# Nanobody substitutions at the surface of a Bacillaceae cupin

Target, a cupin domain-containing protein from Bacillaceae: MTIKKAEESQTFNDARFTKNILFKEEGTTAFILNFLPGQTLPPHPHPGAHVYLFVMEGSGICTIDNEKHDISAKDVIHCEDKQILSVENNGHAPLSIYVVLAKKS

Starting nanobody (VHH): QVQLQESGGGLVQAGGSLRLSCAGSGRLSDFRAVAWFRQAPGKEREFVSSIKWKLGYTVYRDSVKGRFTIARDNAANAVYLQMNSLKPEDTAVYYCAAAEGRSHFDYWGQGTQVTVSS

This is the structural model for those sequences.
Amino acid sequence: MTIKKAEESQTFNDARFTKNILFKEEGTTAFILNFLPGQTLPPHPHPGAHVYLFVMEGSGICTIDNEKHDISAKDVIHCEDKQILSVENNGHAPLSIYVVLAKKS
Amino acid sequence: QVQLQESGGGLVQAGGSLRLSCAGSGRLSDFRAVAWFRQAPGKEREFVSSIKWKLGYTVYRDSVKGRFTIARDNAANAVYLQMNSLKPEDTAVYYCAAAEGRSHFDYWGQGTQVTVSS
């Protein structure tokens, strides 16, 4: 059993979003993405893996296959491996998202 | 309805220090987080630092980390921003803000001017 305090992985860079890995196991990676206002995660797929996102703090826009969705704290999102995912912090406050990549078996 | 009031701004030479204070008309400990934002002329308001009241976790934007320190004082019902090694690029109006929930900052002060001359 390993316990980590998620707030300790909420670190921010002025130039670009940050990615802080919490757990990396065979087939599964869990991490936190952190965005200052205006920062983005570019559109991309995750071949062979399901993507689960939980918005910890803040708000923004999550785009899946060109469909934009407003997201805010406590939202839970699932993205399938072939879908194109992007994220933008279009708010005024920092945005932090817990993410799990789960390899399809 | 909580009102926030900033103080401690002023004119300072580059390399100098200032301490900003944020006071609330109600208990700041009732908020989830208190933060400092700043806005330079012609620019968007930007996040500077925050502190989560209960456990004291702090967050800083990269450009101020190591120079600025946010602190809470429950007895004084206040939050401070100690600003050291100030640079002309730190010149802005500094705002205190407070959040009840996890998505937004709900309450804002009127701002205090900080001017850093070279």

Residues are numbered sequentially along each chain, without an antibody numbering scheme.

The site on the target took in a helix carrying Glu7 and Glu8, the following loop from Gln10 to Asp14, a strand carrying Glu57, and patches around Ala73 and His92. The binder's CDR1 met target Glu57, while CDR2 reached target Glu7, Gln10, Phe12 and Glu57. CDR3 lay across target Glu57, Gly58, Ala73, His92 and Ala93. The binder's framework also took part: Phe37, Phe47 and Trp108 covered target His92 and Pro94, and Arg61, Asp62 and Ser63 gathered around target Asp14.

All structures and binding changes described here were computed predictions, and none was measured. Each mutant was compared with the reference, meaning the best design up to that point.

## CDR3 and CDR2 around target His92, Ala73 and Glu7

Phe105His changed a CDR3 residue that rested against target His92 and Ala93 and hydrogen-bonded to His92 through its backbone. The substitution seemed to hurt predicted binding badly. The mutant could not be placed on the target with confidence, so its contacts were unknown. A smaller, more polar ring may have been a poor replacement for the hydrophobic phenyl group.

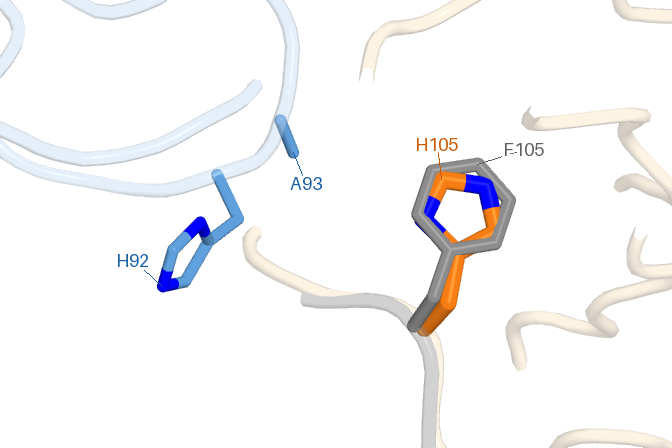
Phe105His beside target His92 and Ala93, with the old side chain in gray, the new one in orange and target residues in blue. Throughout, dashed lines are the polar contacts of just the one model drawn; only those that persist from model to model count as bonds in the text.

Phe105Trp put a larger ring at the same contact with target His92 and Ala93. Relative to the reference, it was predicted to strongly disfavor complex formation. The tryptophan only grazed Ala93, and binder Phe37 and Trp108 both lost their packing on His92. Binder Asp62 also came close to the like charge of target Asp14. The indole was probably too bulky, unsettling the framework contacts around it.

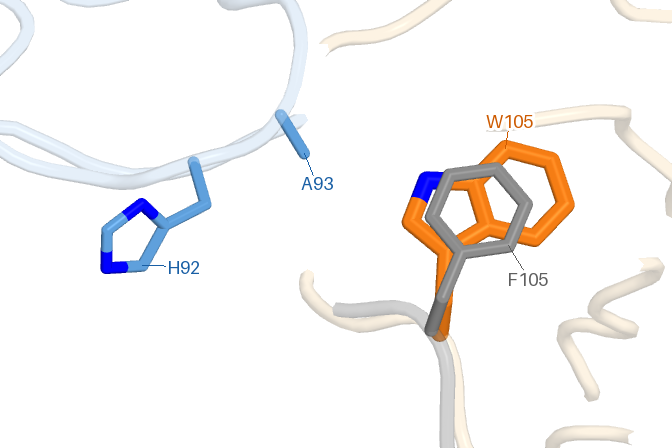
Phe105Trp with target His92 and Ala93.

Ser103Pro replaced a CDR3 serine that hydrogen-bonded to the backbone of target Ala73. Predicted binding was much weaker, and no reliable arrangement of the complex emerged. Proline has neither a hydroxyl nor a backbone NH to donate a hydrogen bond, and it restricts the shape of a loop. Either property could have been responsible.

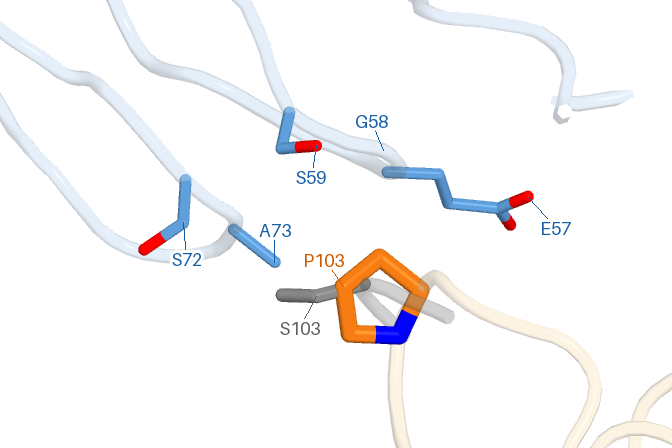
Ser103Pro with target Glu57, Gly58, Ser59, Ser72 and Ala73.

Lys52Ala+Phe105Leu altered two loops together. In CDR2, Lys52 had formed salt bridges with target Glu7 and Glu57 and a hydrogen bond to Gln10, while binder Phe105 had lain on target His92 and Ala93. The pair left the modelled hold on the target far looser. The binder's position was too uncertain to read contacts from. Loss of the charge or the ring was a plausible cause, but their effects could not be separated.

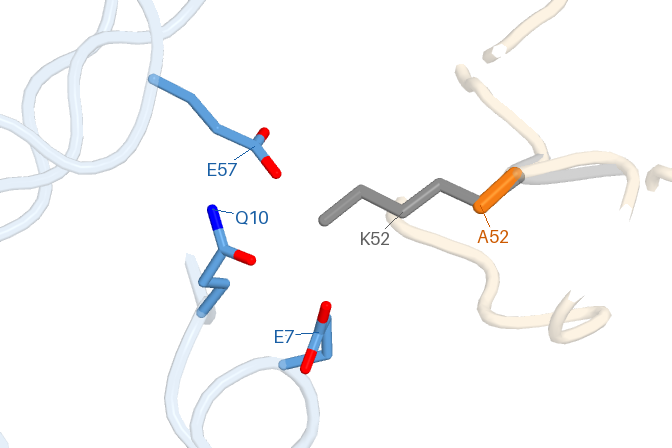
Lys52Ala, with the mutant overlaid on the earlier design's pose, beside target Glu7, Gln10 and Glu57.

Ser103Thr added a methyl group to the binder residue that bonded to the backbone of target Ala73. Predicted affinity turned out essentially unchanged, and the starting design remained the reference. Threonine made the same hydrogen bond, suggesting that there was room for the methyl but little to gain from it.

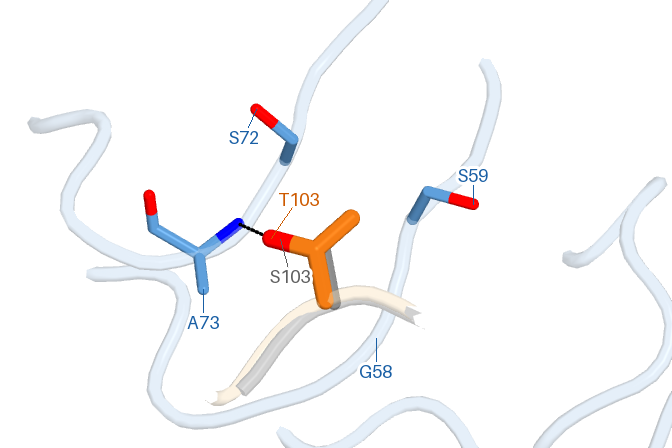
Ser103Thr with target Gly58, Ser59, Ser72 and Ala73.

## CDR1 and CDR2 at target Glu57 and Glu7

Arg32Tyr exchanged a CDR1 arginine that lay against target Glu57 and formed a salt bridge with it. The substitution seemed to help predicted binding, and this mutant became the reference. Tyrosine kept the packing and made a hydrogen bond to Glu57. Elsewhere, binder Lys52 lost its salt bridge to target Glu7, and binder Arg102 its contact with target Ala73. A rigid ring with a hydroxyl may have fitted better than a flexible cation, given that Lys52 already offered Glu57 a countercharge.

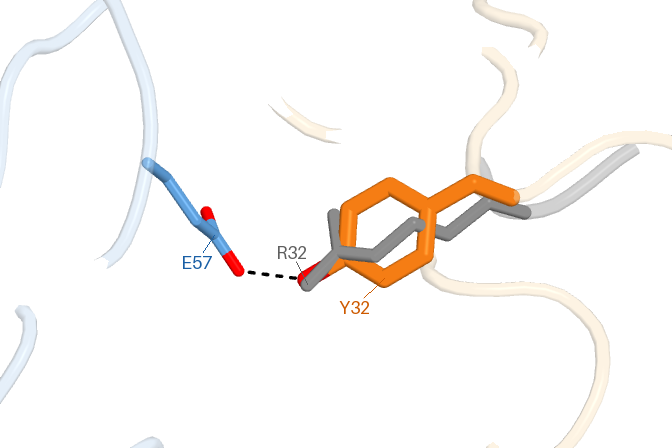
Arg32Tyr with target Glu57.

Tyr57Thr shortened a CDR2 side chain that leaned on Glu7 in the target helix. Compared with the reference, it was predicted to disfavor complex formation. Threonine still touched Glu7, so the contacts alone did not explain the loss. A small branched side chain presumably covered less of the helix than the ring had.

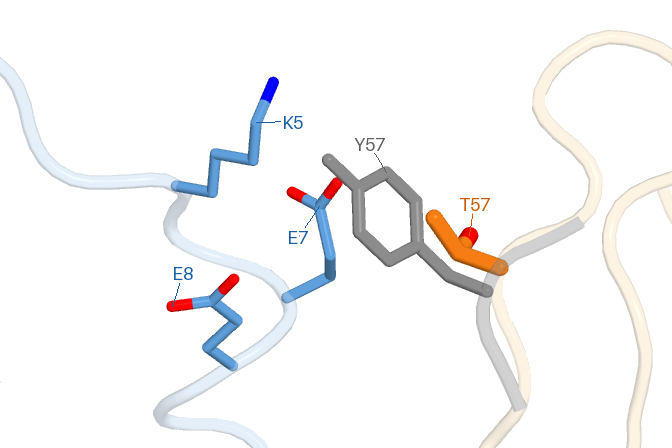
Tyr57Thr with target Lys5, Glu7 and Glu8.

Leu55Arg changed a CDR2 residue that had no consistent contact with the target. Computed binding was stronger, and the substitution was carried forward alongside Tyr32. The arginine lay against target Glu7 and formed a salt bridge with it, and binder Lys52 regained its own bridge to that glutamate. The likely benefit was a long, positive side chain reaching an acidic group that leucine could not engage.

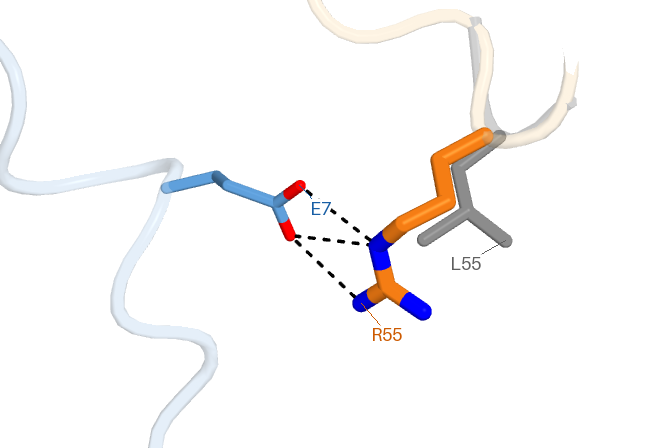
Leu55Arg with target Glu7.

Lys52Asn put a short, neutral amide in place of the binder lysine that linked target Glu7, Gln10 and Glu57. It left the predicted grip on the target much looser. Asparagine made no lasting contact with the target. Polarity alone was apparently insufficient without the reach and charge of lysine.

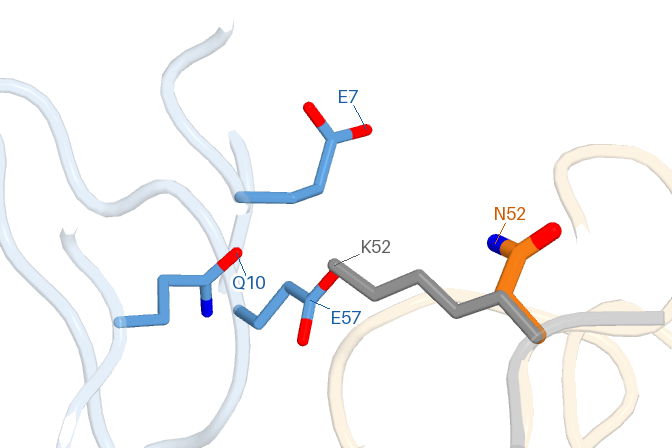
Lys52Asn with target Glu7, Gln10 and Glu57.

Tyr57His placed a smaller aromatic ring where the binder's tyrosine rested on target Glu7. Predicted affinity came out lower. Histidine kept that packing and even added a hydrogen bond to the Glu7 backbone, so the contacts gave no clear reason. The broader, less polar face of a six-membered ring may have been worth more than the added bond.

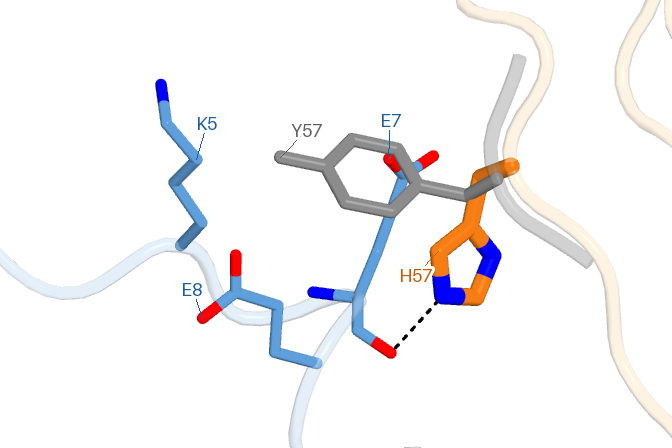
Tyr57His with target Lys5, Glu7 and Glu8.

Tyr57Arg brought a positive charge to the same contact with target Glu7. In the prediction, it hurt binding severely. Arginine packed against Glu7 and bonded to its backbone but formed no salt bridge. Binder Arg55 lost its packing on Glu7, and binder Asp62 approached the like-charged target Asp14. Another cation near binder Lys52 and Arg55 may have disturbed the loop, in addition to the cost of losing the ring.

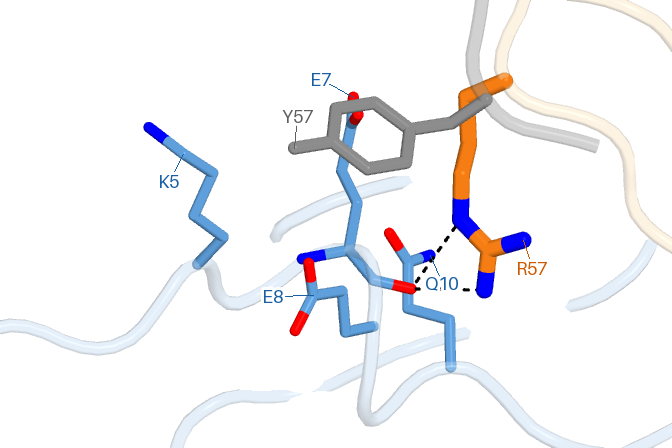
Tyr57Arg with target Lys5, Glu7, Glu8 and Gln10.

## CDR3 at target Ala73 and Ala93

Ser103Gln+Phe105Tyr changed two CDR3 residues. In the reference, the serine bonded to the backbone of target Ala73, and the phenylalanine by now touched only target Ala93. The pair was predicted to leave complex formation about as it was, and it was not kept. Glutamine traded the hydrogen bond for packing against target Ser72 and Ala73, tyrosine stayed on Ala93, and binder Tyr57 gained contact with target Glu8. Both substitutions appeared tolerable, although opposing effects could have cancelled.

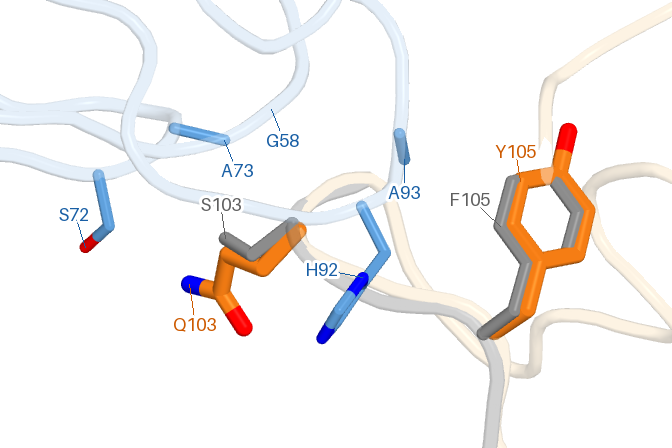
Ser103Gln+Phe105Tyr with target Gly58, Ser72, Ala73, His92 and Ala93.

## The target helix and the Glu57 strand

Tyr57Phe+Val59Gln removed the hydroxyl from the CDR2 ring on target Glu7 and replaced the nearby valine that touched target Phe12. Predicted binding was stronger, and both substitutions joined the reference. Phe57 spread across target Lys5, Glu7 and Glu8, while Gln59 lay against target Gln10 and Phe12 and hydrogen-bonded to the Glu7 backbone.

Other contacts shifted too. Binder Lys52 let go of target Glu7 and Gln10, binder Phe37 gained target Ala93, and binder Arg55 came near the positive charge of target Lys5. Fuller coverage of the helix and its adjoining loops probably outweighed the costs, but neither substitution could be credited alone.

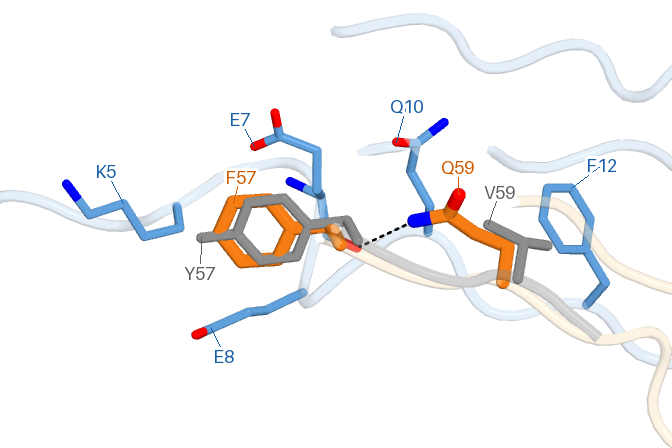
Tyr57Phe+Val59Gln with target Lys5, Glu7, Glu8, Gln10 and Phe12.

Arg102Ile replaced a CDR3 arginine that lay along target Glu57 and shared a backbone-to-backbone hydrogen bond with target Gly58. It left the modelled hold looser. Isoleucine preserved the backbone bond but packed against target Ala73 and Lys74 instead. Binder Lys52 recovered contacts with target Glu7 and Gln10, while binder Gln59 lost its bond to Glu7 and binder Phe37 left target Ala93. A long, positive side chain probably suited the acidic surface at Glu57 better, even without a salt bridge.

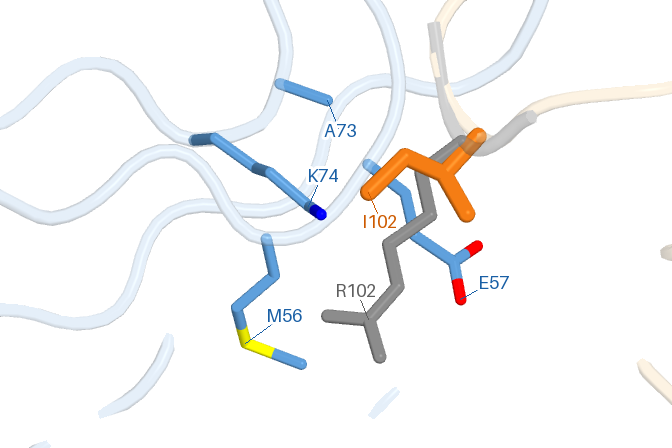
Arg102Ile with target Met56, Glu57, Ala73 and Lys74.

Lys52His changed the CDR2 lysine, whose remaining contact in the reference was its salt bridge to target Glu57. Computed affinity turned out far lower. Histidine hydrogen-bonded to Glu57 and touched target Glu7, while binder Gln59 lost its bond to the Glu7 backbone. Histidine is shorter than lysine and mostly neutral, so this result, like that for asparagine, pointed to a need for a positive charge within reach of Glu57.

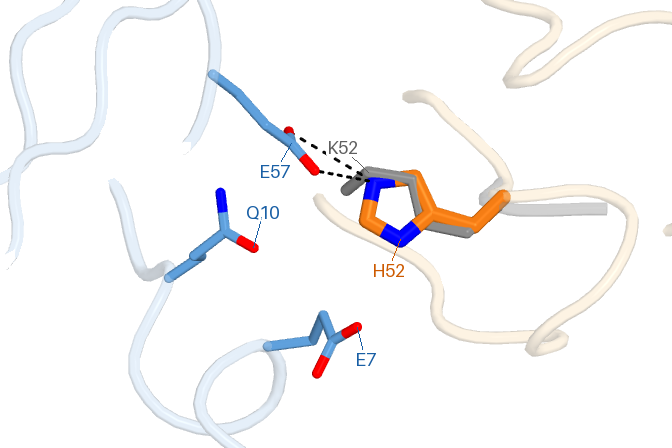
Lys52His with target Glu7, Gln10 and Glu57.

Arg55Ala cut back the CDR2 arginine that packed and paired with target Glu7 while sitting near target Lys5. The substitution seemed to hurt predicted binding. Alanine had no stable contact, binder Phe57 lost target Glu8, and binder Gln59 lost both its bond to Glu7 and its packing on target Gln10. The salt bridge apparently outweighed any repulsion from Lys5 and may have helped to seat the rest of the loop.

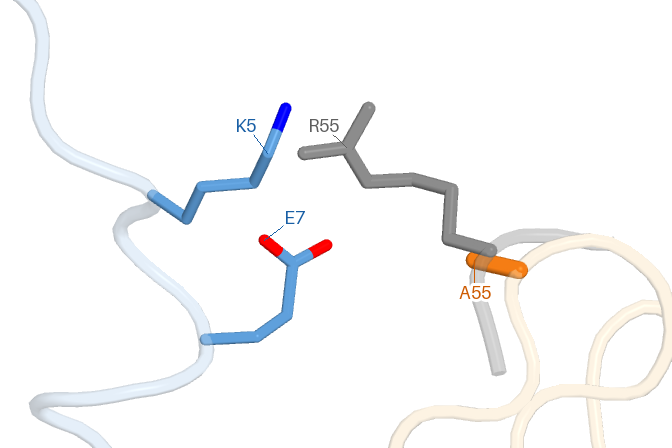
Arg55Ala with target Lys5 and Glu7.

Phe57Leu swapped the binder ring spanning target Lys5, Glu7 and Glu8 for a branched aliphatic side chain. Against the reference, it was predicted to disfavor complex formation by a wide margin. Leucine reached only Glu7. Binder Arg55 no longer packed on that residue, and binder Gln59 lost its contacts with target Glu7 and Gln10. Hydrophobicity alone seemed insufficient, and a broad, flat ring probably supported its neighbors as well as covering the helix.

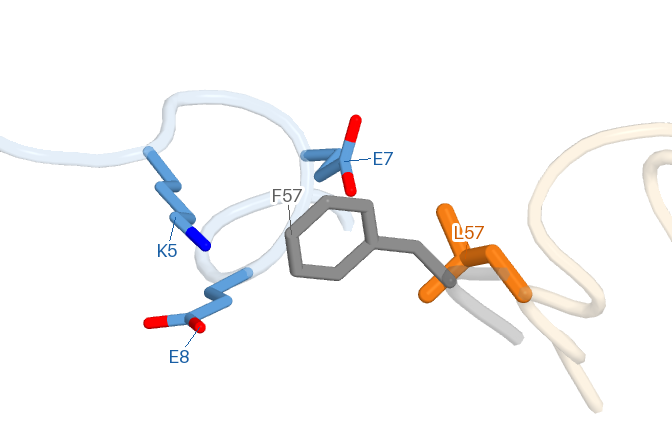
Phe57Leu with target Lys5, Glu7 and Glu8.

## The whole interface

The best design carried Arg32Tyr+Leu55Arg+Tyr57Phe+Val59Gln. It was predicted to bind far better than the starting nanobody, and its interface was modelled with confidence.

Final sequence: QVQLQESGGGLVQAGGSLRLSCAGSGRLSDFYAVAWFRQAPGKEREFVSSIKWKRGFTQYRDSVKGRFTIARDNAANAVYLQMNSLKPEDTAVYYCAAAEGRSHFDYWGQGTQVTVSS

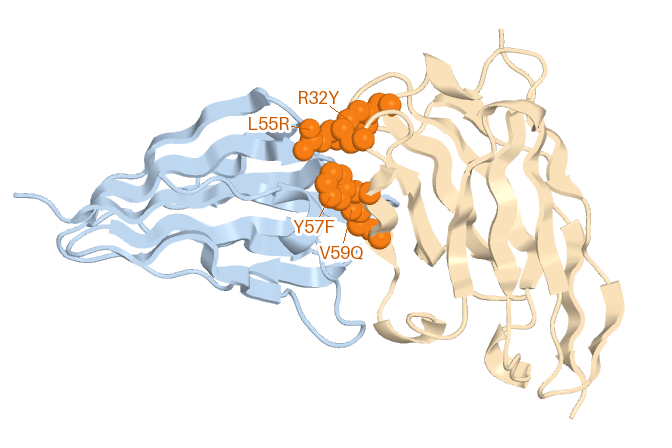
The final complex, with the target in pale blue, the binder in pale orange and the side chains that differ from the start as orange spheres.

The predictions favored a binder that met the target's glutamates with a mix of well-placed positive charges and aromatic rings. Around target Glu57, that meant lysine at binder position 52 for the salt bridge, tyrosine at 32 for packing and a hydrogen bond, and arginine at 102. At the target helix, it meant arginine at binder position 55 to pair with Glu7, and a six-membered aromatic ring at 57, with Phe57 and Gln59 together faring best.

In CDR3, the predictions supported phenylalanine at 105 against target Ala93, and serine or threonine at 103 against the backbone of target Ala73. Binder Gln103 and Tyr105 were tolerated as a pair. The framework contacts of Phe37, Phe47 and Arg61 through Ser63 were present in both the starting and final designs, but these positions were never varied, so their preferences remained unknown.

The predictions argued against replacing binder Lys52, trimming Arg55 or putting isoleucine at 102. They also disfavored proline at 103, histidine or tryptophan at 105, and threonine, histidine, leucine or arginine at 57. Positive charge was not a general remedy for this acidic site: arginine was favored at binder position 55, whereas aromatic rings fared better at 32 and 57.